A helix and a strand ask different things of a binding partner. A helix offers mostly side chains, which must be matched in shape and charge, while a strand may also offer backbone groups for hydrogen bonding. This site on a YueH family protein from Bacillales has both, with acidic, basic and hydrophobic residues close together. The binder is a nanobody, numbered sequentially along its chain. No binding has been measured, and every structure and effect described here is a computed prediction.

Target sequence: MDTCHRRVRIPGDGSHAEVYLHVTPDKKMIVSIPGIHWSAQFNRNTDLTTQTEHLKFSLQFHLFEGNTDELVFAITNLASKYF

Starting nanobody: QVQLVESGGGLVQAGDSLRLSCAASGRTFDIDSMAWFRQAPGKEREFVAAIIWGGGITYYADSVRGRFTISKDNAKNTVNLRMNSLKSEDTAIYYCAAVTTDYDDSGNPSGTTFYWGQGTQVTVSS

Predicted complex (target, then binder):
């Protein structure tokens, strides 16, 4: 199981979040941001458009108050470096 | 540091096509991906399209999928957005964005930095 940790600037207020990524043996990616009490998973073998929409929906359901599209872009960029 | 310069915006009619370009300069070796965002009056900036530098993988917002194409010029640090079948709802300021990796004194990845261009206006009239 691979784990990656990266600091990412949260849009809007300039603060940083600790983003954790890991890949399960069945090739799902789990992303967590403890600072906003949020996590999600998606299938690494599915196209990025579908996965980014799932992340966007999850953050919106979580009532994330920042710019969701900018955060999802940051997460997707970070994830792409570990495939 | 990375500098981004957008070009190609303008006024067009619904159904027309338009091509935006974004030239990156400076420390471009560290660019991981580039993207287009847009912001219409009174709305938050929204994602349009992205290209991951390694492997050239592209992805799109659902609202533009099938109409817009992002591509990069392999000989240059330039990213293009070809916009076909434009609609009035595509009217916005289009921003180029780049994501780079920060490195610590030991040469290890330590963070991520975003760079934004100044934007180029696209107006689609009926």
């Amino acid at each position: 199981m691979d784990t990656c940790h990266r600091r990412v600037r949260i849009p809007g207020d300039g603060s940083h979040a600790e983003v954790y990524l890991h890949v399960t043996p069945d090739k799902k990616m789990i992303v967590s941001i403890p600072g906003i009490h949020w996590s999600a998973q998606f299938n690494r073998n599915t196209d990025l458009t579908t996965q980014t929409e799932h992340l966007k929906f999850s953050l919106q359901f979580h009532l994330f108050e920042g710019n969701t599209d900018e955060l999802v872009f940051a997460i997707t960029n970070l994830a792409s470096k570990y495939f | 540091q990375v500098q981004l310069v957008e070009s190609g915006g303008g006024l067009v009619q619904a159904g027309d096509s338009l091509r935006l370009s974004c030239a990156a300069s400076g420390r471009t070796f560290d660019i991981d991906s580039m993207a287009w965002f847009r912001q219409a009056p009174g709305k938050e900036r929204e994602f349009v399209a992205a290209i991951i530098w390694g492997g050239g993988i592209t992805y799109y917002a659902d609202s533009v999928r099938g109409r817009f194409t992002i591509s990069k010029d392999n000989a240059k640090n330039t990213v293009n957005l070809r916009m076909n079948s434009l609609k009035s709802e595509d009217t916005a300021i289009y921003y180029c964005a780049a994501v780079t990796t920060d490195y610590d004194d030991s040469g290890n990845p330590s963070g991520t930095t975003f760079y934004w261009g100044q934007g180029t206006q696209v107006t689609v009239s009926s």

The starting design is the first template, the best design so far, on which mutations are made and against which they are judged. Its Ala35, Phe37, Ala50, Val99 and Phe114 gather around the target's helical Phe73, while its Asp32 and Arg45 form salt bridges with the target's Lys81 and Glu70.

With valine in place of Ala50 and threonine in place of Tyr59, the binder's predicted affinity falls sharply. No reliable pose emerges. In the template, these CDR2 residues lie against the target's helices, Ala50 on Phe73 and Tyr59 across Leu48, Thr49, Thr52 and Thr76. Valine may crowd the first contact and threonine may underfill the second, but their effects cannot be separated.

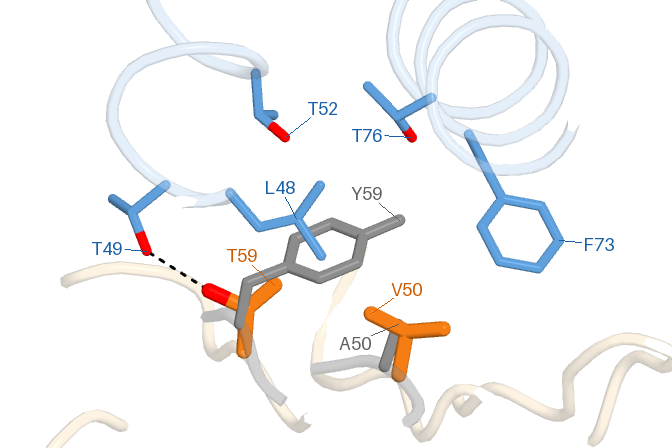
Valine in place of Ala50 and threonine in place of Tyr59 near the target's Phe73, Leu48 and Thr76, with old side chains gray, new ones orange and target residues blue. In every panel, a dashed line is a polar contact in that particular model; a bond that most other predictions lack is treated as absent in the text.

For asparagine in place of both Asp32 and Gly111, the prediction is a steep decline from the template. The complex cannot be modelled with confidence. Neutralizing Asp32 in CDR1 removes its salt bridge to the target's Lys81, a plausible cost, although Gly111 in CDR3, which only grazes the target's Arg6 and Arg7, changes too.

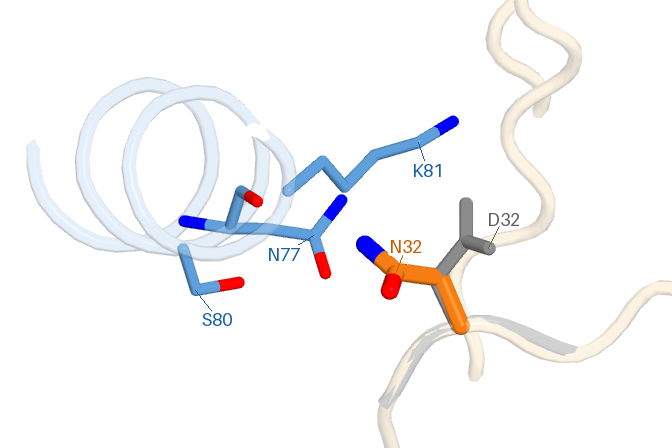
Asparagine in place of Asp32, laid onto the template's pose, near the target's Asn77, Ser80 and Lys81.

Aspartate in place of Gly111 is a predicted gain for binding. Where glycine had no side chain to offer, aspartate rests against the target's Arg7, forms a salt bridge with it and hydrogen-bonds to His16. A carboxylate suits this arginine-rich strand, which probably explains the gain. The binder's Thr112 also meets the target's Val8, while its Asp62 stops packing on Glu53. This design becomes the template.

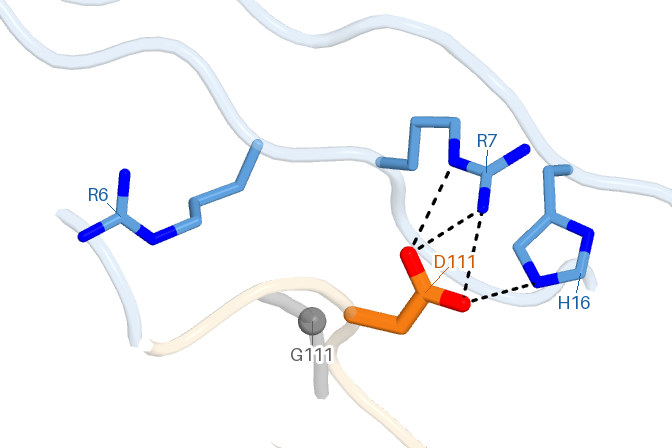
Aspartate in place of Gly111 beside the target's Arg6, Arg7 and His16.

The affinity expected from phenylalanine in place of Tyr59 and lysine in place of Asp111 trails the template's by a wide margin. No dependable pose is found. Phenylalanine keeps the ring that covered the target's Leu48, Thr52 and Thr76, dropping only a hydroxyl. Lysine puts a positive charge where aspartate paired with Arg7, making it the likelier, though unproven, cause.

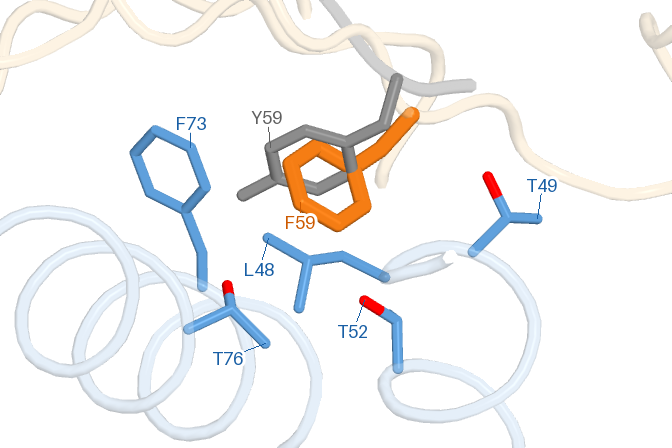
Phenylalanine in place of Tyr59 near the target's Leu48, Thr52 and Thr76.

With leucine in place of Ala35, the modelled interaction is greatly weakened. This single CDR1 mutation is enough to leave the binder without a credible pose. Alanine's methyl group already touches the target's Phe73, so there is probably no room for a larger side chain, however hydrophobic.

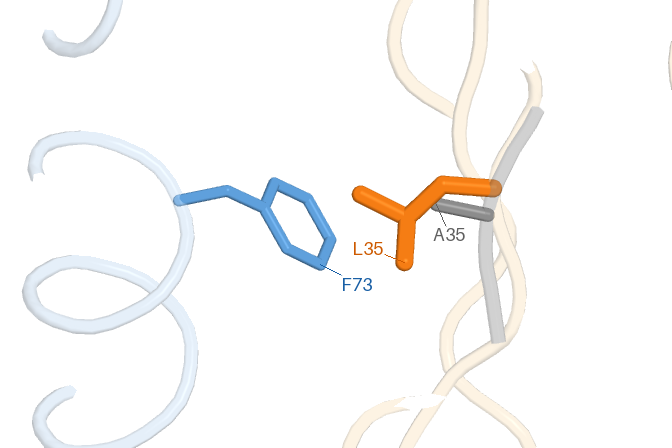
Leucine in place of Ala35 beside the target's Phe73.

Tyrosine in place of Ile57 reads as a probable loss in affinity. The ring packs on the target's Leu48, which this CDR2 isoleucine only brushed. Elsewhere, however, the binder loses the backbone hydrogen bond from Tyr60 to Thr49, the salt bridge from Arg65 to Asp47 and the contact of Thr112 with Val8. The local improvement seems to cost the wider fit, and the template stands.

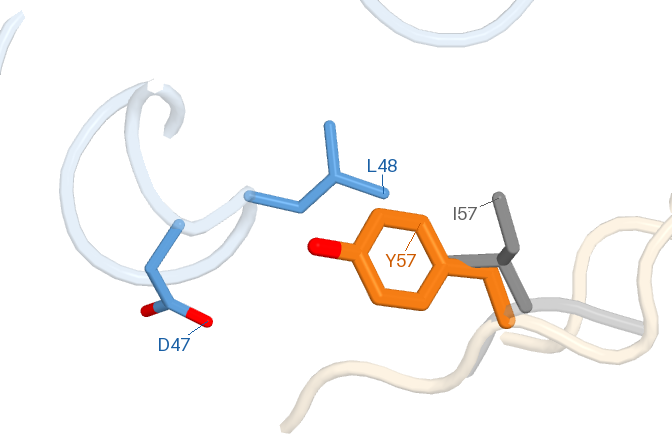
Tyrosine in place of Ile57 near the target's Asp47 and Leu48.

When the binder takes isoleucine in place of Asp111 and proline in place of Thr113, its computed affinity drops steeply. Its placement becomes uncertain. Isoleucine cannot reproduce aspartate's polar bonds to the target's Arg7 and His16. Thr113 scarcely reaches Arg9, but proline restricts the backbone and could reshape CDR3.

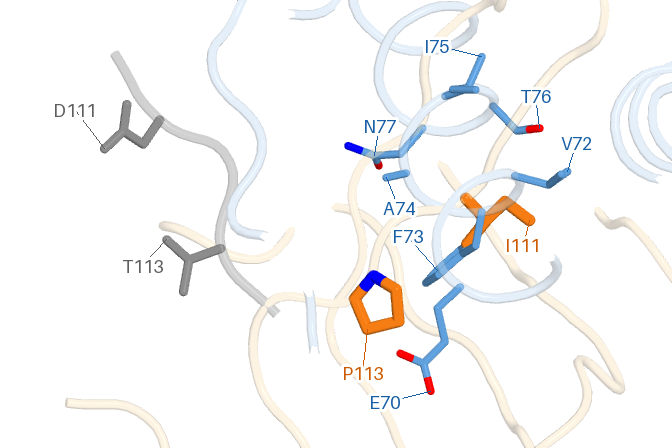
Isoleucine in place of Asp111 and proline in place of Thr113, laid onto the template's pose, with the target's helix from Glu70 to Asn77.

For methionine in place of Tyr59 and arginine in place of Phe114, the forecast is a large decline. No trustworthy complex results. Both mutations remove aromatic rings from the interface, Tyr59 from the patch around the target's Leu48 and Phe114 from Pro11, Phe73 and Ala74. Burying arginine against those nonpolar residues is likely to be costly, though methionine may share the blame.

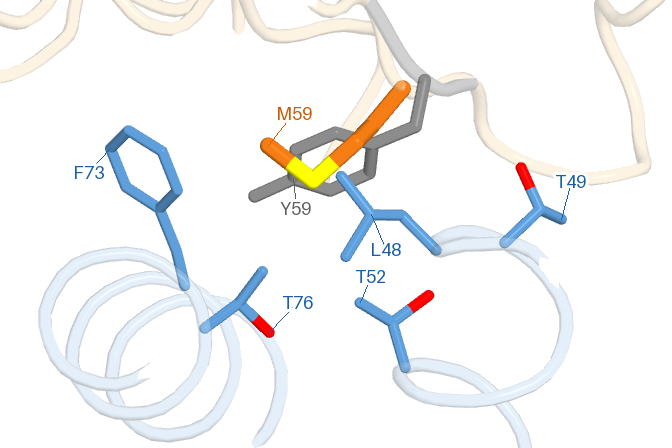
Methionine in place of Tyr59, laid onto the template's pose, near the target's Leu48, Thr52 and Thr76.

Leucine in place of Ser33, together with serine in place of Asp111, is a heavy predicted loss for binding. The pose is unresolved. Leucine cannot make the hydrogen bond from Ser33 to the target's Asn77, and serine cannot make the salt bridge to Arg7. Either loss could matter.

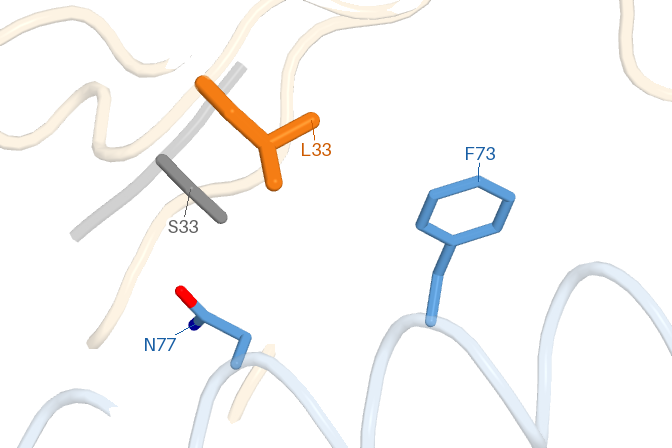
Leucine in place of Ser33 near the target's Phe73 and Asn77.

The modelled affinity conferred by serine in place of Val99 and tyrosine in place of Pro109 lies far below the template's. No convincing arrangement is obtained. In the template's CDR3, Val99 packs on the target's Phe73 and Asn77, and Pro109 on Arg6. A small polar serine may leave Phe73 poorly covered, but this pair does not reveal what tyrosine contributes.

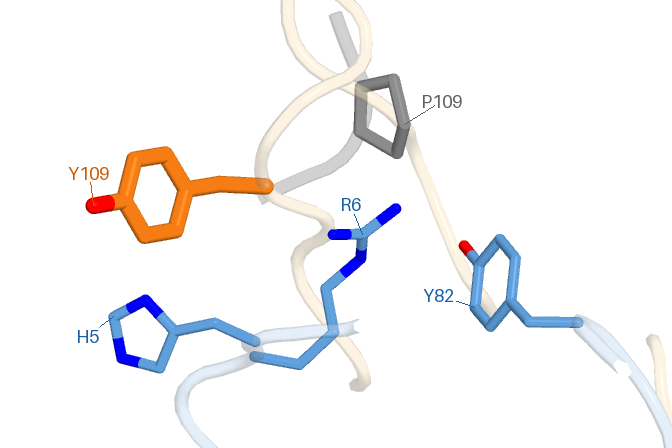
Tyrosine in place of Pro109, laid onto the template's pose, near the target's His5, Arg6 and Tyr82.

In the design with tyrosine in place of Pro109 and methionine in place of Asp111, the predicted interaction is strengthened. Tyrosine packs on the target's Arg7, whereas proline lay on Arg6. Methionine gives up the salt bridge and lies against Arg9 and His16, and the binder's Ser110 gains a backbone hydrogen bond to the backbone of Arg7. The binder's Ser33 and Asp62 also pack on Phe73 and Glu53, while Thr101 loses its hydrogen bond to Lys81.

Arginine's flat guanidinium and long carbon chain can accept uncharged partners, so packing and backbone pairing apparently more than replace the ion pair. Neither mutation can be credited alone, but tyrosine's success here casts suspicion on serine at 99 in the previous design. This design becomes the template.

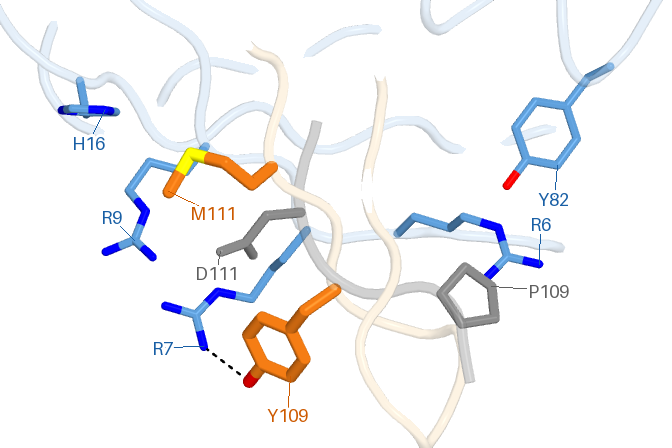
Tyrosine in place of Pro109 and methionine in place of Asp111 near the target's Arg6, Arg7, Arg9 and His16.

Tryptophan in place of Tyr109 with tyrosine in place of Ser110 is likely to mean a loss in affinity. Yet the local contacts grow. Tryptophan extends beyond the target's Arg7 to Val8, Arg9 and Glu18, while tyrosine hydrogen-bonds to Arg6, packs on Val8 and Tyr82, and extends the backbone pairing to Arg9. Across the interface, the binder's Tyr60 loses its bond to Thr49, and Tyr59 trades packing on Thr76 for a hydrogen bond. The bulkier loop may disturb the fit on the helices.

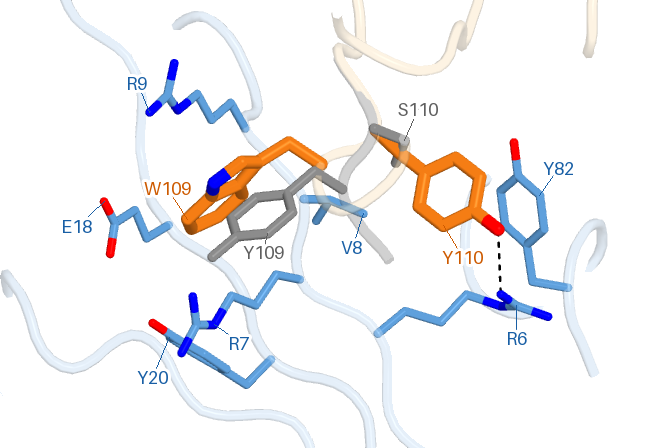
Tryptophan in place of Tyr109 and tyrosine in place of Ser110 near the target's Arg6 to Arg9, Glu18 and Tyr82.

With tryptophan in place of Tyr109 as the only mutation, predicted affinity falls. The larger ring leaves the target's Arg7 for His5, Arg6 and Glu18. It may fit this stretch of strand less naturally than tyrosine does.

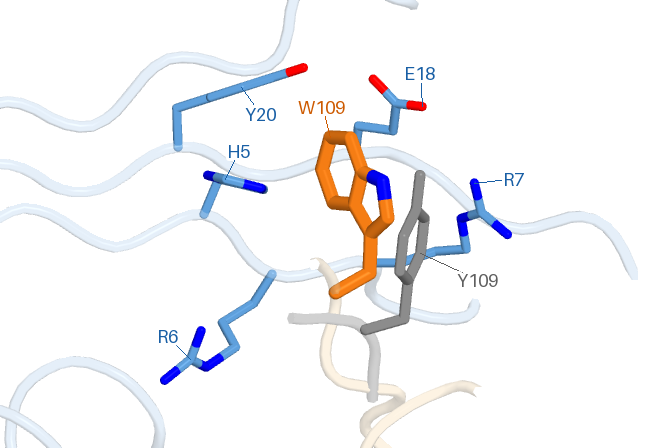
Tryptophan in place of Tyr109 near the target's His5, Arg6, Arg7 and Glu18.

For tyrosine in place of Ser110 alone, the computed result is a decline from the template. The backbone bond to the target's Arg7 survives and the ring adds packing on Arg6, so the contacts do not explain the loss.

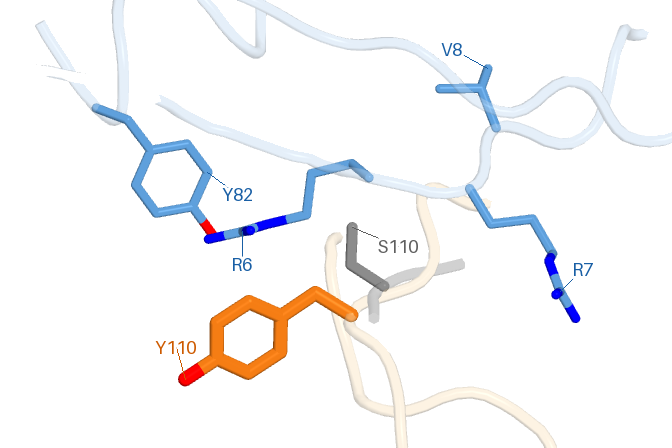
Tyrosine in place of Ser110 near the target's Arg6, Arg7 and Val8.

Glutamate in place of Thr101, combined with tyrosine in place of Ser110, is an expected loss for binding. Threonine, in CDR3, made only glancing contact with the target's Asn77 and Lys81, whereas glutamate forms salt bridges with Arg6 and Lys81 and hydrogen-bonds to Tyr82. Tyr110 packs on Arg6, but the backbone bond to Arg7 is gone. The new ion pairs do not rescue a tyrosine that is already unfavorable alone.

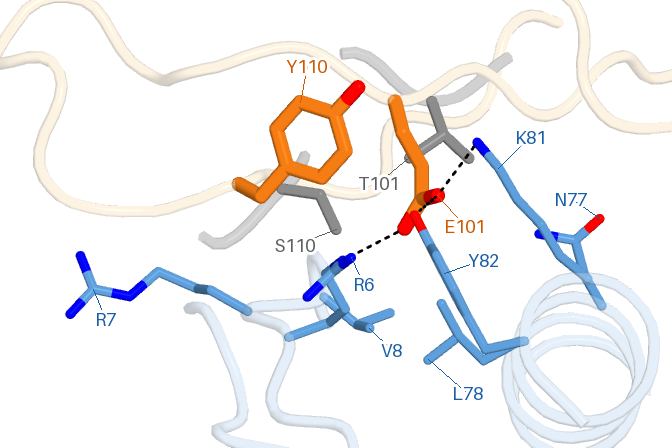
Glutamate in place of Thr101 and tyrosine in place of Ser110 near the target's Arg6, Arg7, Lys81 and Tyr82.

The affinity predicted for glutamate in place of Thr101 and tryptophan in place of Tyr109 falls short of the template's. Here glutamate only skims the target's Arg6, Asn77, Leu78 and Lys81, so its salt bridges seem to depend on the surrounding loop. Tryptophan keeps Arg7 and spreads over His5, Arg6, Glu18 and Tyr20, again without net benefit.

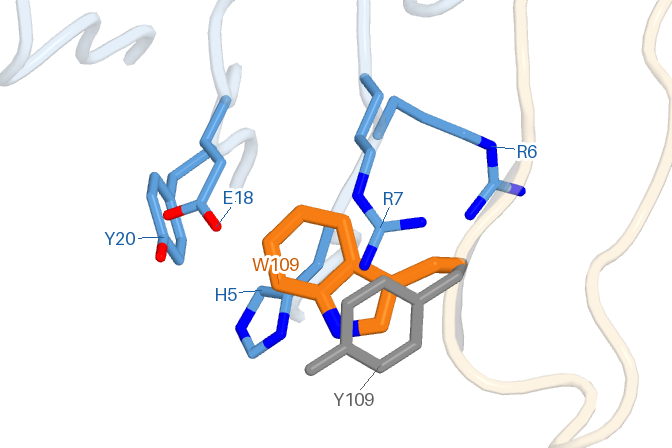
Tryptophan in place of Tyr109 near the target's His5, Arg7, Glu18 and Tyr20.

With lysine in place of Asp32 and glutamine in place of Ser33, the computed interaction is severely weakened. The binder finds no well-defined position. Lysine would face the like charge of the target's Lys81, and glutamine may be too long for the space where serine touches Phe73 and bonds to Asn77.

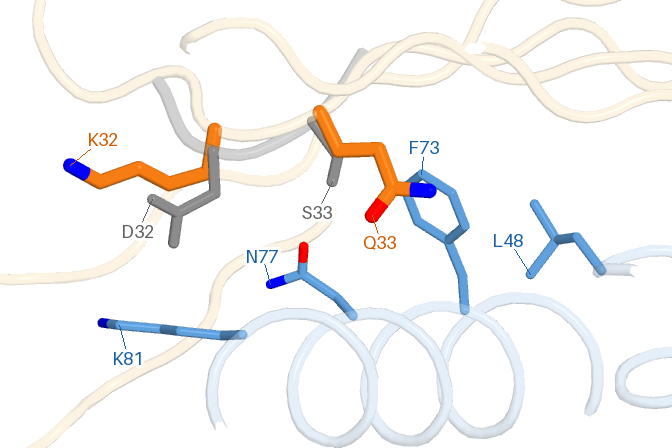
Lysine in place of Asp32 and glutamine in place of Ser33 near the target's Phe73, Asn77 and Lys81.

Phenylalanine in place of Ile57 with glycine in place of Ser110 reads as a probable gain in affinity. Phenylalanine keeps the contact with the target's Leu48 and adds Phe83, which the binder's Ile52 now touches too. Lacking tyrosine's hydroxyl, it may suit this nonpolar patch better. Glycine pairs with the backbone of Arg9 as well as Arg7, perhaps because its flexibility lets the loop follow the strand without strain. The binder's Ser33 also packs on Asn77, and Asp62 gains a backbone hydrogen bond to Glu53. Both mutations are kept, with their separate shares unknown.

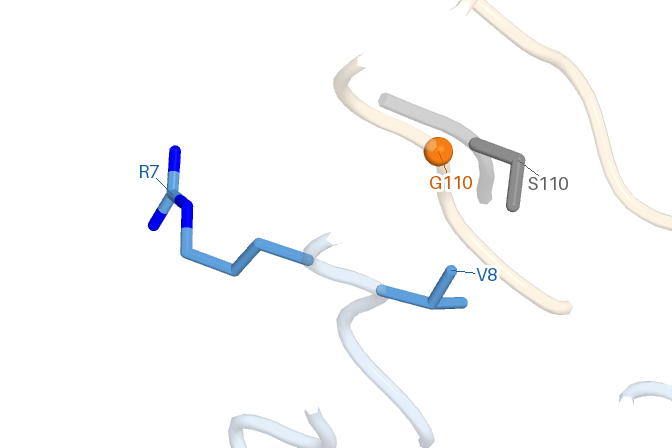
Glycine in place of Ser110 beside the target's Arg7 and Val8.

This design, carrying Phe57, Tyr109, Gly110 and Met111, is the best overall. Its interface is modelled with confidence, and its predicted binding is far better than that of the starting nanobody.

Final nanobody: QVQLVESGGGLVQAGDSLRLSCAASGRTFDIDSMAWFRQAPGKEREFVAAIIWGGGFTYYADSVRGRFTISKDNAKNTVNLRMNSLKSEDTAIYYCAAVTTDYDDSGNYGMTTFYWGQGTQVTVSS

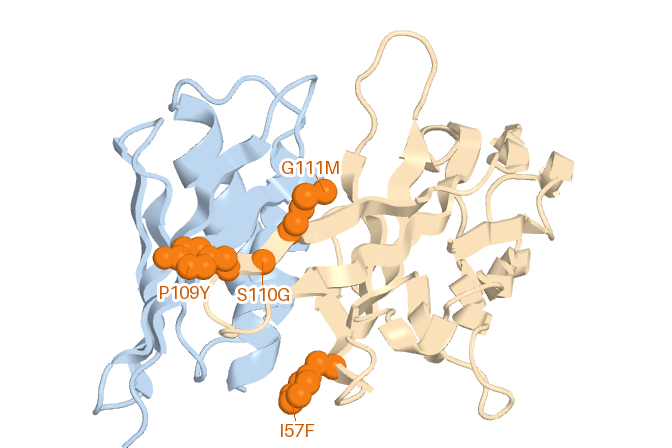
The whole final complex, with the target pale blue, the binder pale orange and the side chains that differ from the start as orange spheres.

On the target's helices, the predictions favor a close fit around Phe73. The binder needs a small residue at 35, the clearest single constraint, and the better designs all retain Ala50, a small polar Ser33 and hydrophobic Phe37, Val99 and Phe114. They also keep Tyr59 over the patch from Leu48 to Thr76, and Asp32 and Arg45 opposite Lys81 and Glu70. Most of these positions were changed only in pairs, or not at all, so their individual importance is inferred. Phenylalanine at 57 usefully spans Leu48 and Phe83.

On the target's strand, the predictions favor backbone pairing from the binder's residues 108, 110 and 112 to Arg7 and Arg9, with glycine at 110 and with Tyr109 and Met111 lying against the arginine side chains. Aspartate at 111 is an alternative in the original loop. The mutations to avoid are leucine at 35, tyrosine at 57 or 110, tryptophan at 109 and probably lysine at 32 or 111, even where a larger side chain appears to touch more of the target.